# Nanobody variants against ribosomal protein L22

The target was protein L22 of the 50S ribosomal subunit from Candidatus Legionella polyplacis.

Target sequence: MEVKVKLKNAPISAQKCKLIVNVIRNKTLSDSINILRFLPKKGARILLKMLESLISNAENNHNIDIDSLKISVIYVNDGIKFKRIVPRAKGRSNKIYKKFCHIVIKASDGGKVN

The site combined a lysine-rich strand with a neighbouring helix, with hydrophobic side chains between them. The binder was a 119-residue nanobody (VHH).

Starting binder sequence: EVQLLESGGGLVQPGGSLRLSCAASGRISSAISVAWFRQAPGKERELVSEITRGGRIEYADSVKGRFTISRDNSKNTLYLQMNSLKPEDTAVYYCNAWYQSGDELEFYWGQGTLVTVSS

Modelled complex:
Amino acid sequence: MEVKVKLKNAPISAQKCKLIVNVIRNKTLSDSINILRFLPKKGARILLKMLESLISNAENNHNIDIDSLKISVIYVNDGIKFKRIVPRAKGRSNKIYKKFCHIVIKASDGGKVN
Amino acid sequence: EVQLLESGGGLVQPGGSLRLSCAASGRISSAISVAWFRQAPGKERELVSEITRGGRIEYADSVKGRFTISRDNSKNTLYLQMNSLKPEDTAVYYCNAWYQSGDELEFYWGQGTLVTVSS
């Protein structure tokens, strides 16, 4: 059984996001969550929310054993638009260029195949 | 699409109180996370308080004991009660909500409400 979560236009550059992904790559879902909770990086909270959503998705589907979930895929792409995402003109500079990324995380409960 | 609208900001003296509100167009009870963030001039946006999945509440250390997050599902509104305000609390405060539809996450920000704590 496999669960997936996708986040479009995460407010972090793909480059910064990949650095945090490397910290949790090849770890169980539980270990990854523990690491992200105590990592004081903006991208860590974003990824933590995604992992919590994987768990919520698994809990809502009685077919999936959360304790057996392992991260199978993490994919990070550059975001597609470099425009103002929200009209935050209150007192900020007009420089709205920010890098965004798309993140896909998949977790699997049966990392064995025969 | 969900719209979030903050209100309740203003000028207040140190030691004073304010109550911020965030009205949501989507059902706030169905959000997987709702939170208040703030951004002081020249600083990055930081988490102030959050109601996470399962109803668990977290506060930043700098506001613990002074701020209280709550929500009213019948009014579809998130609140932040701010007591014992300090000049360091001066910032634009933003409402944030995360929703999940199937395997897709979406997050939304309000436009912000300014809180100024100054004598």
């Amino acid at each position: 059984m496999e669960v997936k979560v996708k986040l479009k236009n995460a407010p972090i550059s793909a480059q910064k996001c990949k650095l945090i992904v490397n910290v949790i790559r090849n770890k169980t879902l539980s270990d990854s969550i523990n690491i992200l909770r105590f990592l004081p990086k903006k991208g860590a909270r974003i990824l933590l929310k995604m992992l919590e959503s994987l768990i919520s998705n698994a809990e809502n589907n009685h077919n999936i054993d959360i304790d057996s979930l392992k991260i199978s895929v993490i994919y990070v792409n550059d975001g597609i638009k470099f425009k103002r995402i929200v009209p935050r003109a209150k007192g900020r500079s007009n420089k709205i260029y920010k890098k965004f990324c798309h993140i896909v995380i998949k977790a699997s409960d049966g990392g064995k195949v025969n | 699409e969900v719209q979030l609208l903050e209100s309740g900001g203003g000028l207040v003296q140190p030691g004073g109180s304010l109550r911020l509100s965030c009205a949501a167009s989507g059902r706030i009870s169905s959000a997987i996370s709702v939170a208040w963030f703030r951004q002081a001039p020249g600083k990055e946006r930081e988490l102030v308080s959050e109601i996470t999945r399962g109803g668990r509440i977290e506060y930043a250390d700098s506001v613990k004991g002074r701020f209280t997050i709550s929500r009213d599902n019948s009014k579809n509104t998130l609140y932040l009660q701010m007591n014992s305000l300090k000049p360091e609390d001066t910032a634009v405060y933003y409402c944030n909500a995360w929703y999940q539809s199937g395997d897709e996450l979406e997050f939304y920000w309000g436009q912000g409400t300014l809180v100024t704590v100054s004598s």

No binder here was made or tested, and all structures and binding effects were computed. Residues were numbered sequentially along each chain, without an antibody scheme.

At the start, the binder's CDR3 loop formed backbone hydrogen bonds with target Lys6 on the strand, while its Trp98, Leu105 and Phe107 covered nearby hydrophobic residues. Binder Glu50, in CDR2, paired with target Arg45 and Lys49 on the helix. Each step modified the best design so far, called the parent.

## 1. p.Glu50Arg and p.Thr52Ile

The complex of the target with the p.Glu50Arg, p.Thr52Ile variant was predicted to be far less tight than the parent's. Binder Glu50 had formed salt bridges with target Arg45 and Lys49, while binder Thr52 only grazed that lysine. The variant could not be placed reliably, plausibly because arginine turned attraction into repulsion.

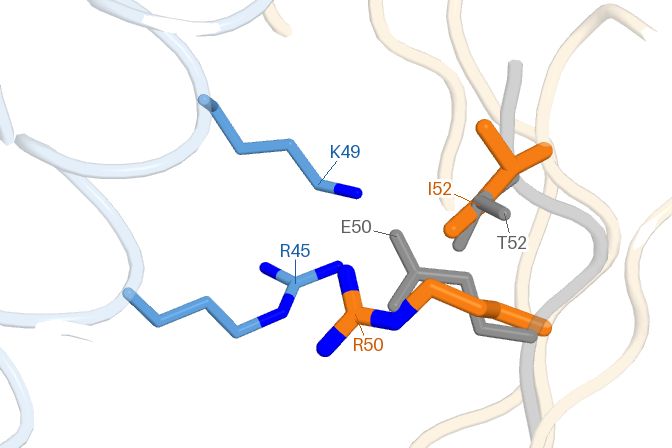
Changes p.Glu50Arg and p.Thr52Ile overlaid on the parent's pose, with old side chains gray, new ones orange, and target Arg45 and Lys49 blue. Here and below, any dashes link polar atoms that lie close in one sampled model; the text counts only contacts that most of the models share.

## 2. p.Asp103Gly and p.Phe107Asp

Variant p.Asp103Gly, p.Phe107Asp showed a loss in predicted affinity. In CDR3, Asp103 had made a salt bridge with target Lys4, and Phe107 had rested on target Leu7 and Pro11. The new arrangement was uncertain. Removing one charge and putting another against a nonpolar surface could both have hurt.

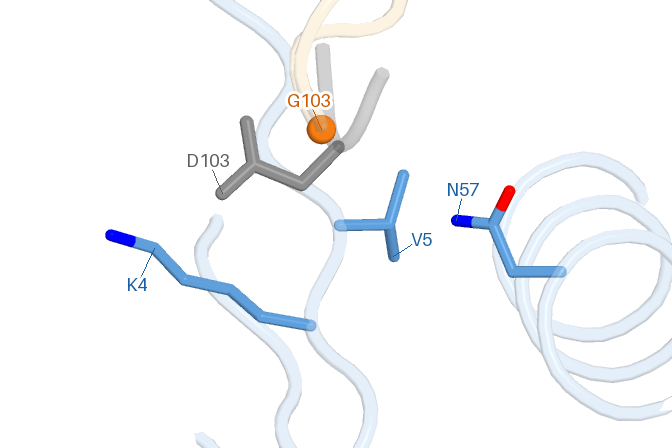
Binder change p.Asp103Gly beside target Lys4, Val5 and Asn57.

## 3. p.Asp103Glu and p.Glu106Asp

The p.Asp103Glu, p.Glu106Asp variant was predicted to bind more strongly than the parent, and replaced it. Binder Glu103 still lay against target Lys4 and kept the backbone hydrogen bond to target Lys6, but the salt bridge was gone. Binder residue 106 had no lasting contact in either form, so these contacts did not explain the gain.

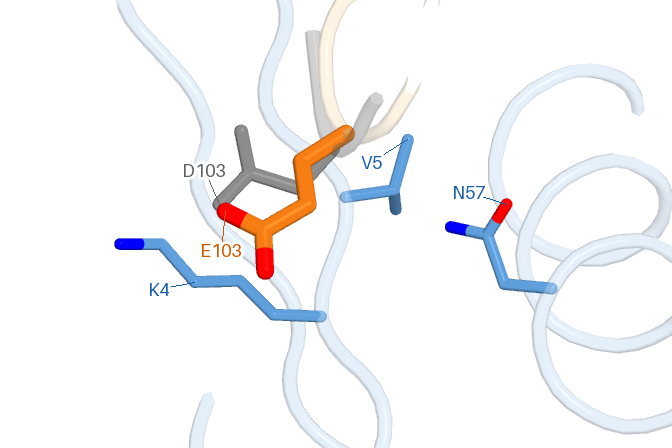
Binder change p.Asp103Glu beside target Lys4, Val5 and Asn57.

## 4. p.Glu50Val and p.Arg53Ser

Introducing p.Glu50Val and p.Arg53Ser into CDR2 greatly decreased predicted affinity, and no dependable pose emerged. Valine could not replace the salt bridges to target Arg45 and Lys49. Serine was probably too short to keep the hydrogen bond that binder Arg53 had made with target Ser56.

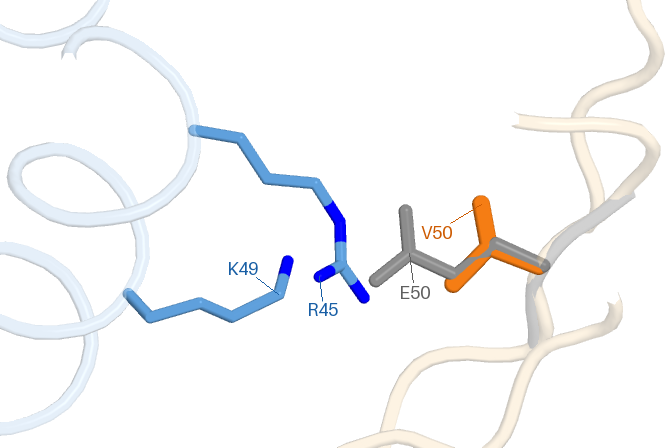
Change p.Glu50Val overlaid on the parent's pose, near target Arg45 and Lys49.

## 5. p.Glu50Lys and p.Gly102Asp

With p.Glu50Lys and p.Gly102Asp, the modelled complex was far weaker than the parent's, and its geometry was unresolved. Lysine put a positive charge where target Arg45 and Lys49 had met a negative one, a likely penalty. Binder Gly102 had only brushed target Asn57, but replacing a flexible glycine might also have strained CDR3.

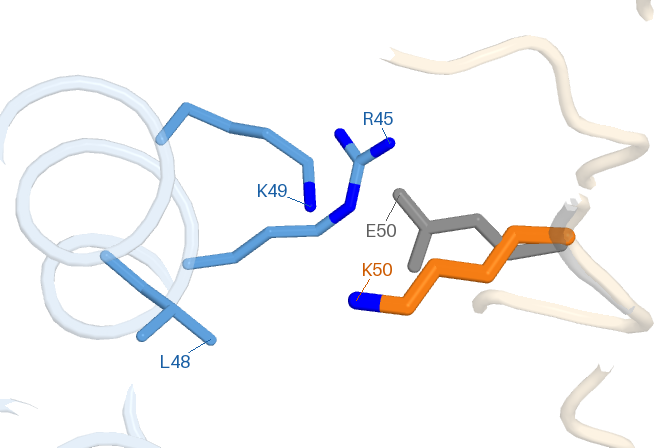
Change p.Glu50Lys overlaid on the parent's pose, near target Arg45, Leu48 and Lys49.

## 6. p.Gln100Phe and p.Leu105Asp

Variant p.Gln100Phe, p.Leu105Asp gave a large loss in computed affinity. Binder Gln100 had hydrogen-bonded to target Ser53 and Asn57, and binder Leu105 had nestled among target Val5, Lys49, Met50 and Ser53. No clear pose remained. Phenylalanine could not supply those hydrogen bonds, and burying aspartate was probably costly.

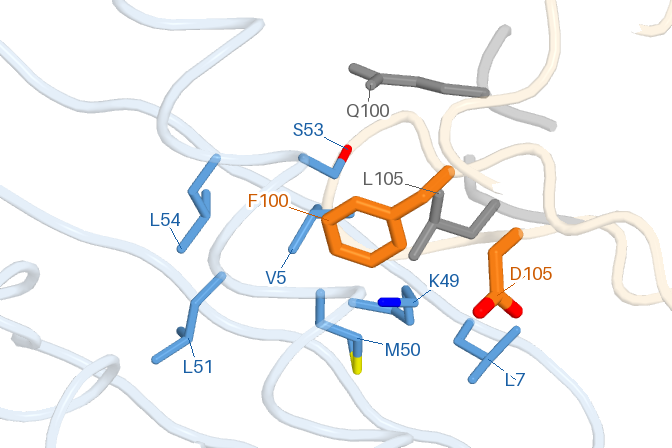
Changes p.Leu105Asp and p.Gln100Phe overlaid on the parent's pose, near target Val5, Lys49, Met50 and Ser53.

## 7. p.Gln100Tyr and p.Leu105Trp

The p.Gln100Tyr, p.Leu105Trp variant was expected to bind far less strongly than the parent. Its contacts could not be established. Tryptophan, though hydrophobic, may have overfilled leucine's space by target Val5 and Met50, while tyrosine may have disrupted the hydrogen bonds to target Ser53 and Asn57.

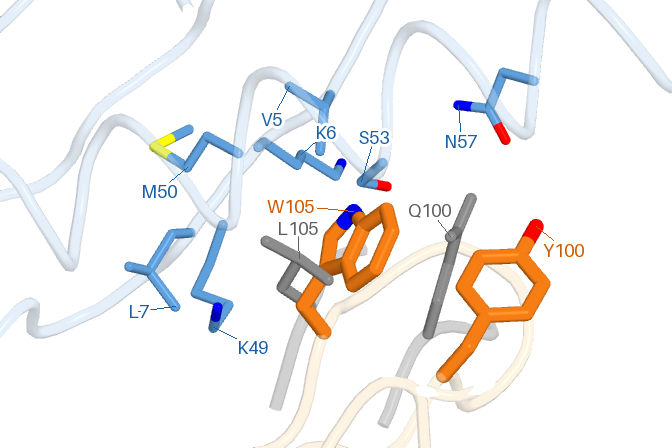
Changes p.Leu105Trp and p.Gln100Tyr overlaid on the parent's pose, near target Val5, Met50, Ser53 and Asn57.

## 8. p.Glu58Lys and p.Glu103Ser

Introducing p.Glu58Lys and p.Glu103Ser sharply lowered predicted affinity and left the binder's placement uncertain. Serine offered less surface to target Lys4 than binder Glu103 had. Binder Glu58, in CDR2, had made no consistent contact, but both changes made the binder more positive, which probably suited this basic site poorly.

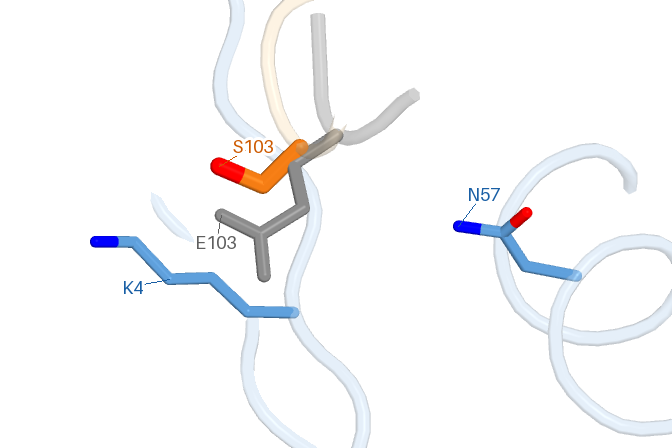
Binder change p.Glu103Ser beside target Lys4 and Asn57.

## 9. p.Val34Met and p.Gln100Arg

The complex with the p.Val34Met, p.Gln100Arg variant was predicted to be less tight than the parent's. Binder Arg100 only skimmed target Ser53 and Asn57, glutamine's former hydrogen-bond partners. CDR1 residue 34 had no stable target contact before or after, yet its neighbour Ser33 stopped packing against target Lys49. Methionine may have displaced CDR1, though the two effects could not be separated.

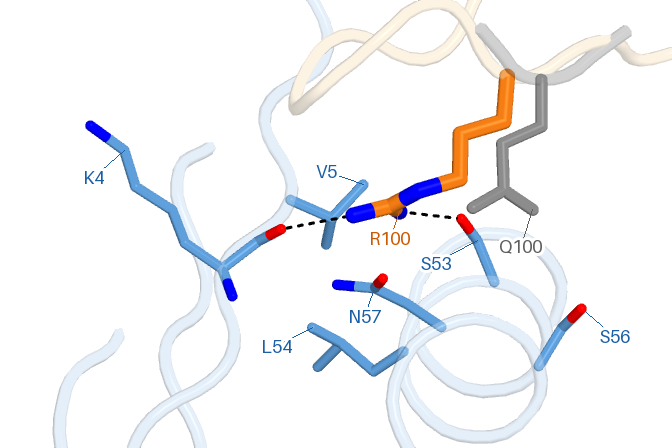
Binder change p.Gln100Arg beside target Ser53, Ser56 and Asn57.

## 10. p.Gly102Ile and p.Glu103Lys

Variant p.Gly102Ile, p.Glu103Lys showed a large drop in predicted affinity, with no trustworthy pose. Binder Glu103 had lain against target Lys4, which would probably repel a lysine. Branched isoleucine may also have restricted the loop where glycine had passed target Asn57.

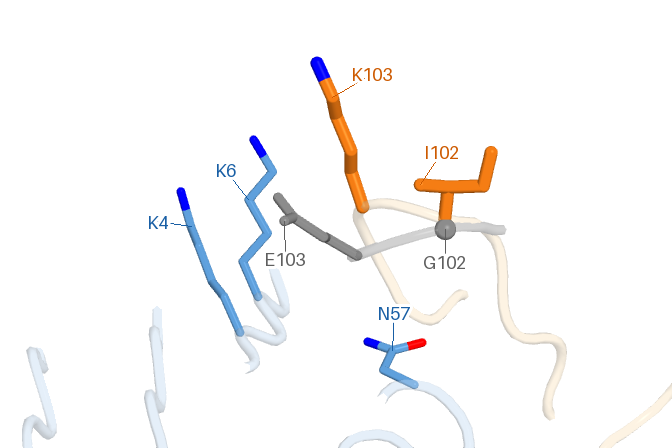
Changes p.Glu103Lys and p.Gly102Ile overlaid on the parent's pose, near target Lys4, Lys6 and Asn57.

## 11. p.Arg53Ala and p.Gln100Arg

The p.Arg53Ala, p.Gln100Arg variant was computed to bind more strongly and became the parent. Binder residue 53 gave up its hydrogen bond to target Ser56. Binder Arg100 took over that partner and settled against target Ser53, Ser56 and Asn57. The contrast with step 9 suggested that context mattered: removing one arginine perhaps made room for the other.

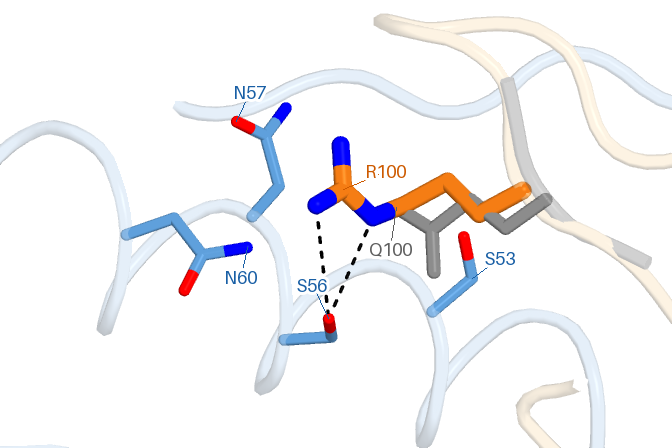
Binder change p.Gln100Arg beside target Ser53, Ser56, Asn57 and Asn60.

## 12. p.Ser33Gln and p.Phe107Leu

Introducing p.Ser33Gln and p.Phe107Leu greatly reduced modelled affinity, and the variant found no convincing position. Glutamine may have crowded target Lys49, which the small serine had touched. Leucine may have covered target Leu7 and Pro11 less fully than the aromatic ring had.

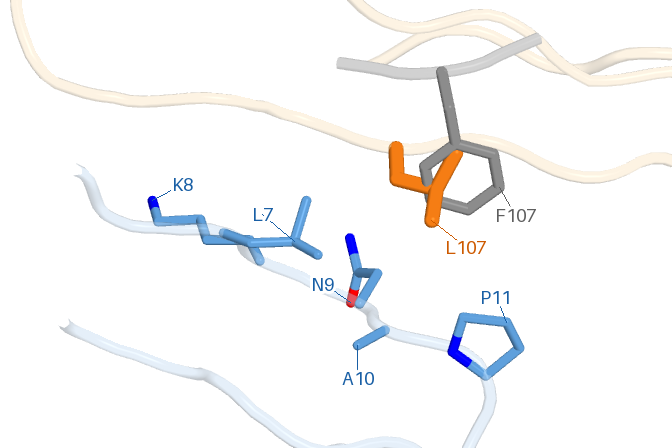
Binder change p.Phe107Leu beside target Leu7 through Pro11.

## 13. p.Ile32Ala and p.Phe107Tyr

With p.Ile32Ala and p.Phe107Tyr, the complex was predicted to be far less tight than the parent's. Alanine lost the contacts of binder Ile32 with target Glu52 and Ser53. Binder Tyr107 stayed on target Leu7 and Pro11 and added a hydrogen bond to the backbone of target Asn9. The lost packing, or the cost of burying a hydroxyl, may have outweighed that bond.

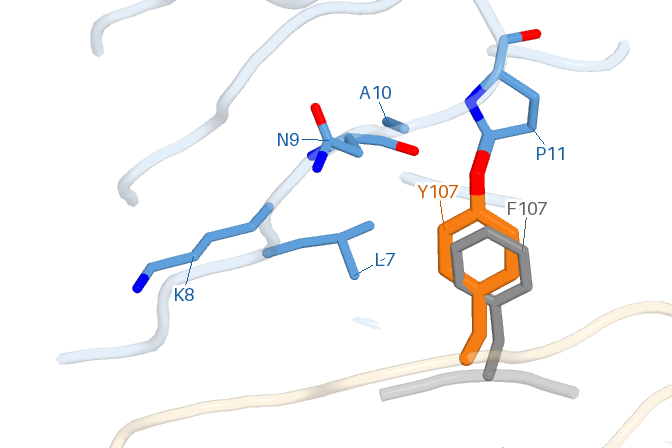
Binder change p.Phe107Tyr beside target Leu7, Asn9 and Pro11.

## 14. p.Ala53Tyr and p.Asp106Glu

Variant p.Ala53Tyr, p.Asp106Glu showed a gain in predicted affinity and was carried forward. Where alanine had made no lasting contact, binder Tyr53 lay across target Glu52, Ile55, Ser56 and Glu59 and hydrogen-bonded to the last of these. Binder residue 106 returned to glutamate, still without a regular partner. The ring's coverage of the helix was the likelier cause, although it was not isolated.

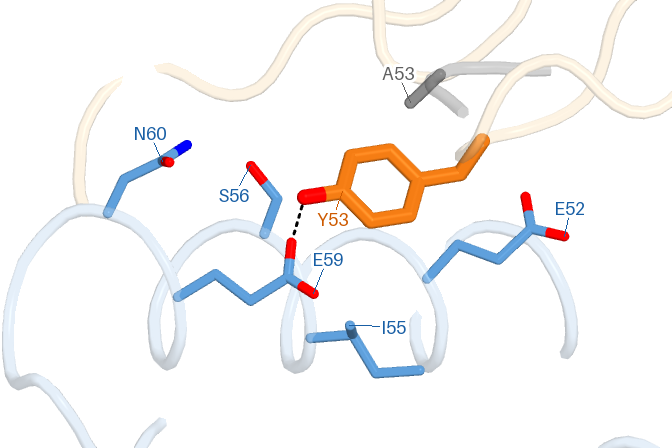
Binder change p.Ala53Tyr beside target Glu52, Ile55, Ser56 and Glu59.

## 15. p.Ile32Leu and p.Trp98Leu

The p.Ile32Leu, p.Trp98Leu variant was predicted to bind less strongly than the parent. Binder residue 32 let go of target Glu52 and Ser53, and binder residue 98 kept target Lys49 but lost Leu7 and Ile46. The pose shifted, perhaps for want of the large indole ring. Binder Ser33, Phe37 and Tyr53 lost contacts on the helix, while framework Gln39 and Pro41 reached the target segment from Asn94 to Tyr97.

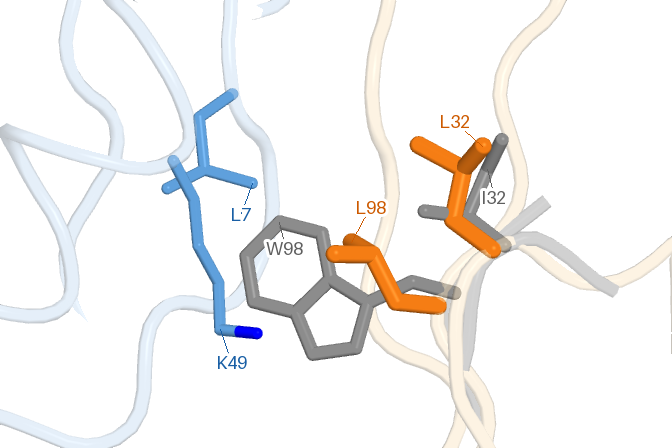
Changes p.Trp98Leu and p.Ile32Leu with target Leu7 and Lys49, the parent overlaid on the new pose.

## 16. p.Glu50Tyr and p.Glu104Phe

Introducing p.Glu50Tyr and p.Glu104Phe cut predicted affinity steeply and left no reliable pose. Binder Glu50 had paired with target Arg45 and Lys49, and binder Glu104 with target Lys6 and Lys8. Neutral rings apparently could not compensate for losing salt bridges on both helix and strand.

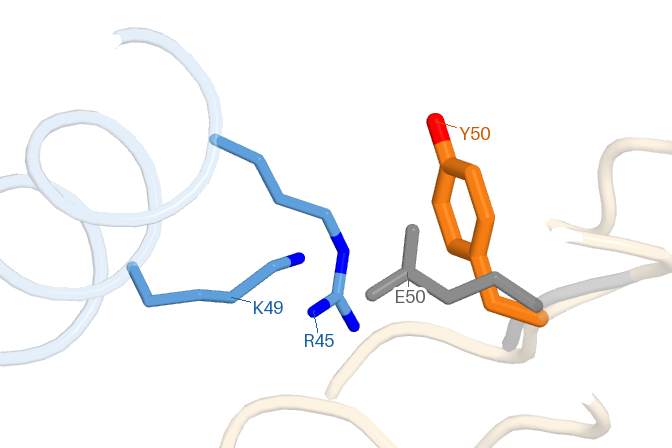
Change p.Glu50Tyr overlaid on the parent's pose, near target Arg45 and Lys49.

## 17. p.Ser33Gly and p.Glu103Pro

The complex with the p.Ser33Gly, p.Glu103Pro variant was computed to be far weaker than the parent's, and was poorly defined. Glycine removed the side chain beside target Lys49. Proline, rigid and lacking an amide hydrogen, may have distorted the backbone pairing with target Lys6 and disturbed the contact with target Lys4.

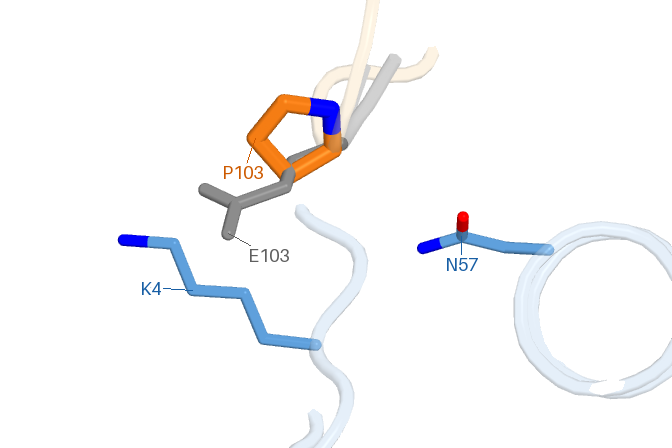
Binder change p.Glu103Pro beside target Lys4 and Asn57.

## 18. p.Tyr53Lys and p.Glu104Val

Variant p.Tyr53Lys, p.Glu104Val gave a large loss in predicted affinity, and its placement was unclear. Lysine could in principle have paired with target Glu52 or Glu59, but lacked tyrosine's broad packing face. Valine could not keep the salt bridges to target Lys6 and Lys8. Either change could have been responsible.

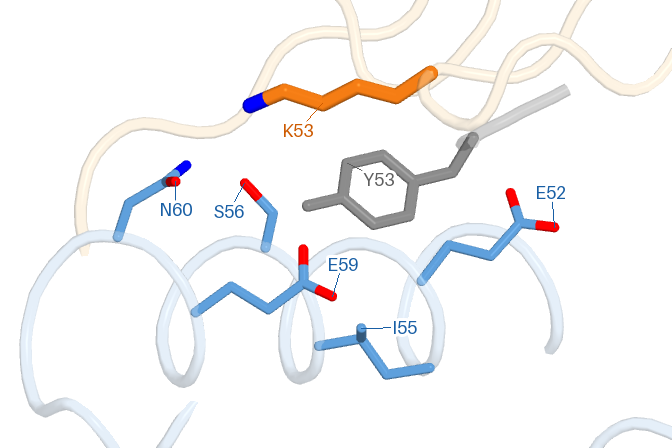
Change p.Tyr53Lys overlaid on the parent's pose, near target Glu52, Ile55, Ser56 and Glu59.

## The best design

The step 14 variant ranked highest, with a confidently modelled interface and far better predicted binding than the start. It differed from the start by p.Arg53Tyr, p.Gln100Arg and p.Asp103Glu.

Final binder sequence: EVQLLESGGGLVQPGGSLRLSCAASGRISSAISVAWFRQAPGKERELVSEITYGGRIEYADSVKGRFTISRDNSKNTLYLQMNSLKPEDTAVYYCNAWYRSGEELEFYWGQGTLVTVSS

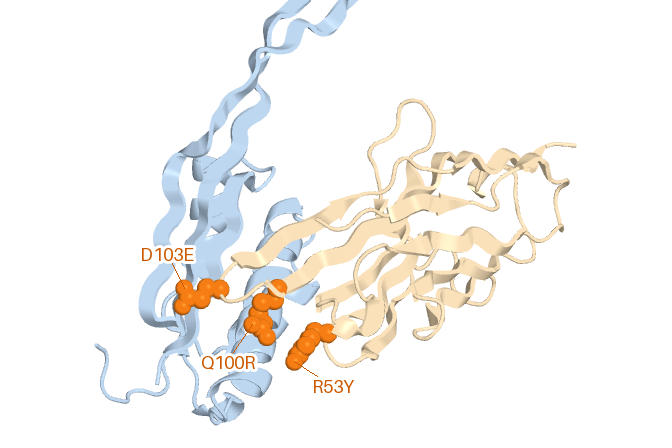
The final complex, with the target pale blue, the binder pale orange and side chains that differ from the start as orange spheres.

## What the target wanted from a binder

Because changes came in pairs, preferences at single positions remained inferences. The predictions favored acidic binder residues facing the target's basic ones: Glu50 at target Arg45 and Lys49, Glu103 at target Lys4, and Glu104 at target Lys6 and Lys8. Every variant that replaced binder Glu50 fared far worse.

They also favored a closely fitted hydrophobic group in CDR3, with Trp98 on target Leu7 and Ile46, Leu105 on target Met50, and Phe107 on target Leu7 and Pro11. Along the helix, the preferred binder combined branched Ile32, small Ser33, aromatic Tyr53 reaching target Glu59, and Arg100 hydrogen-bonding to target Ser56.

The predictions argued against positive charge at binder positions 50, 58 and 103, and against charged or resized side chains in the hydrophobic group. They also disfavored replacing binder Gly102 or placing proline at 103, where the CDR3 backbone paired with the target strand.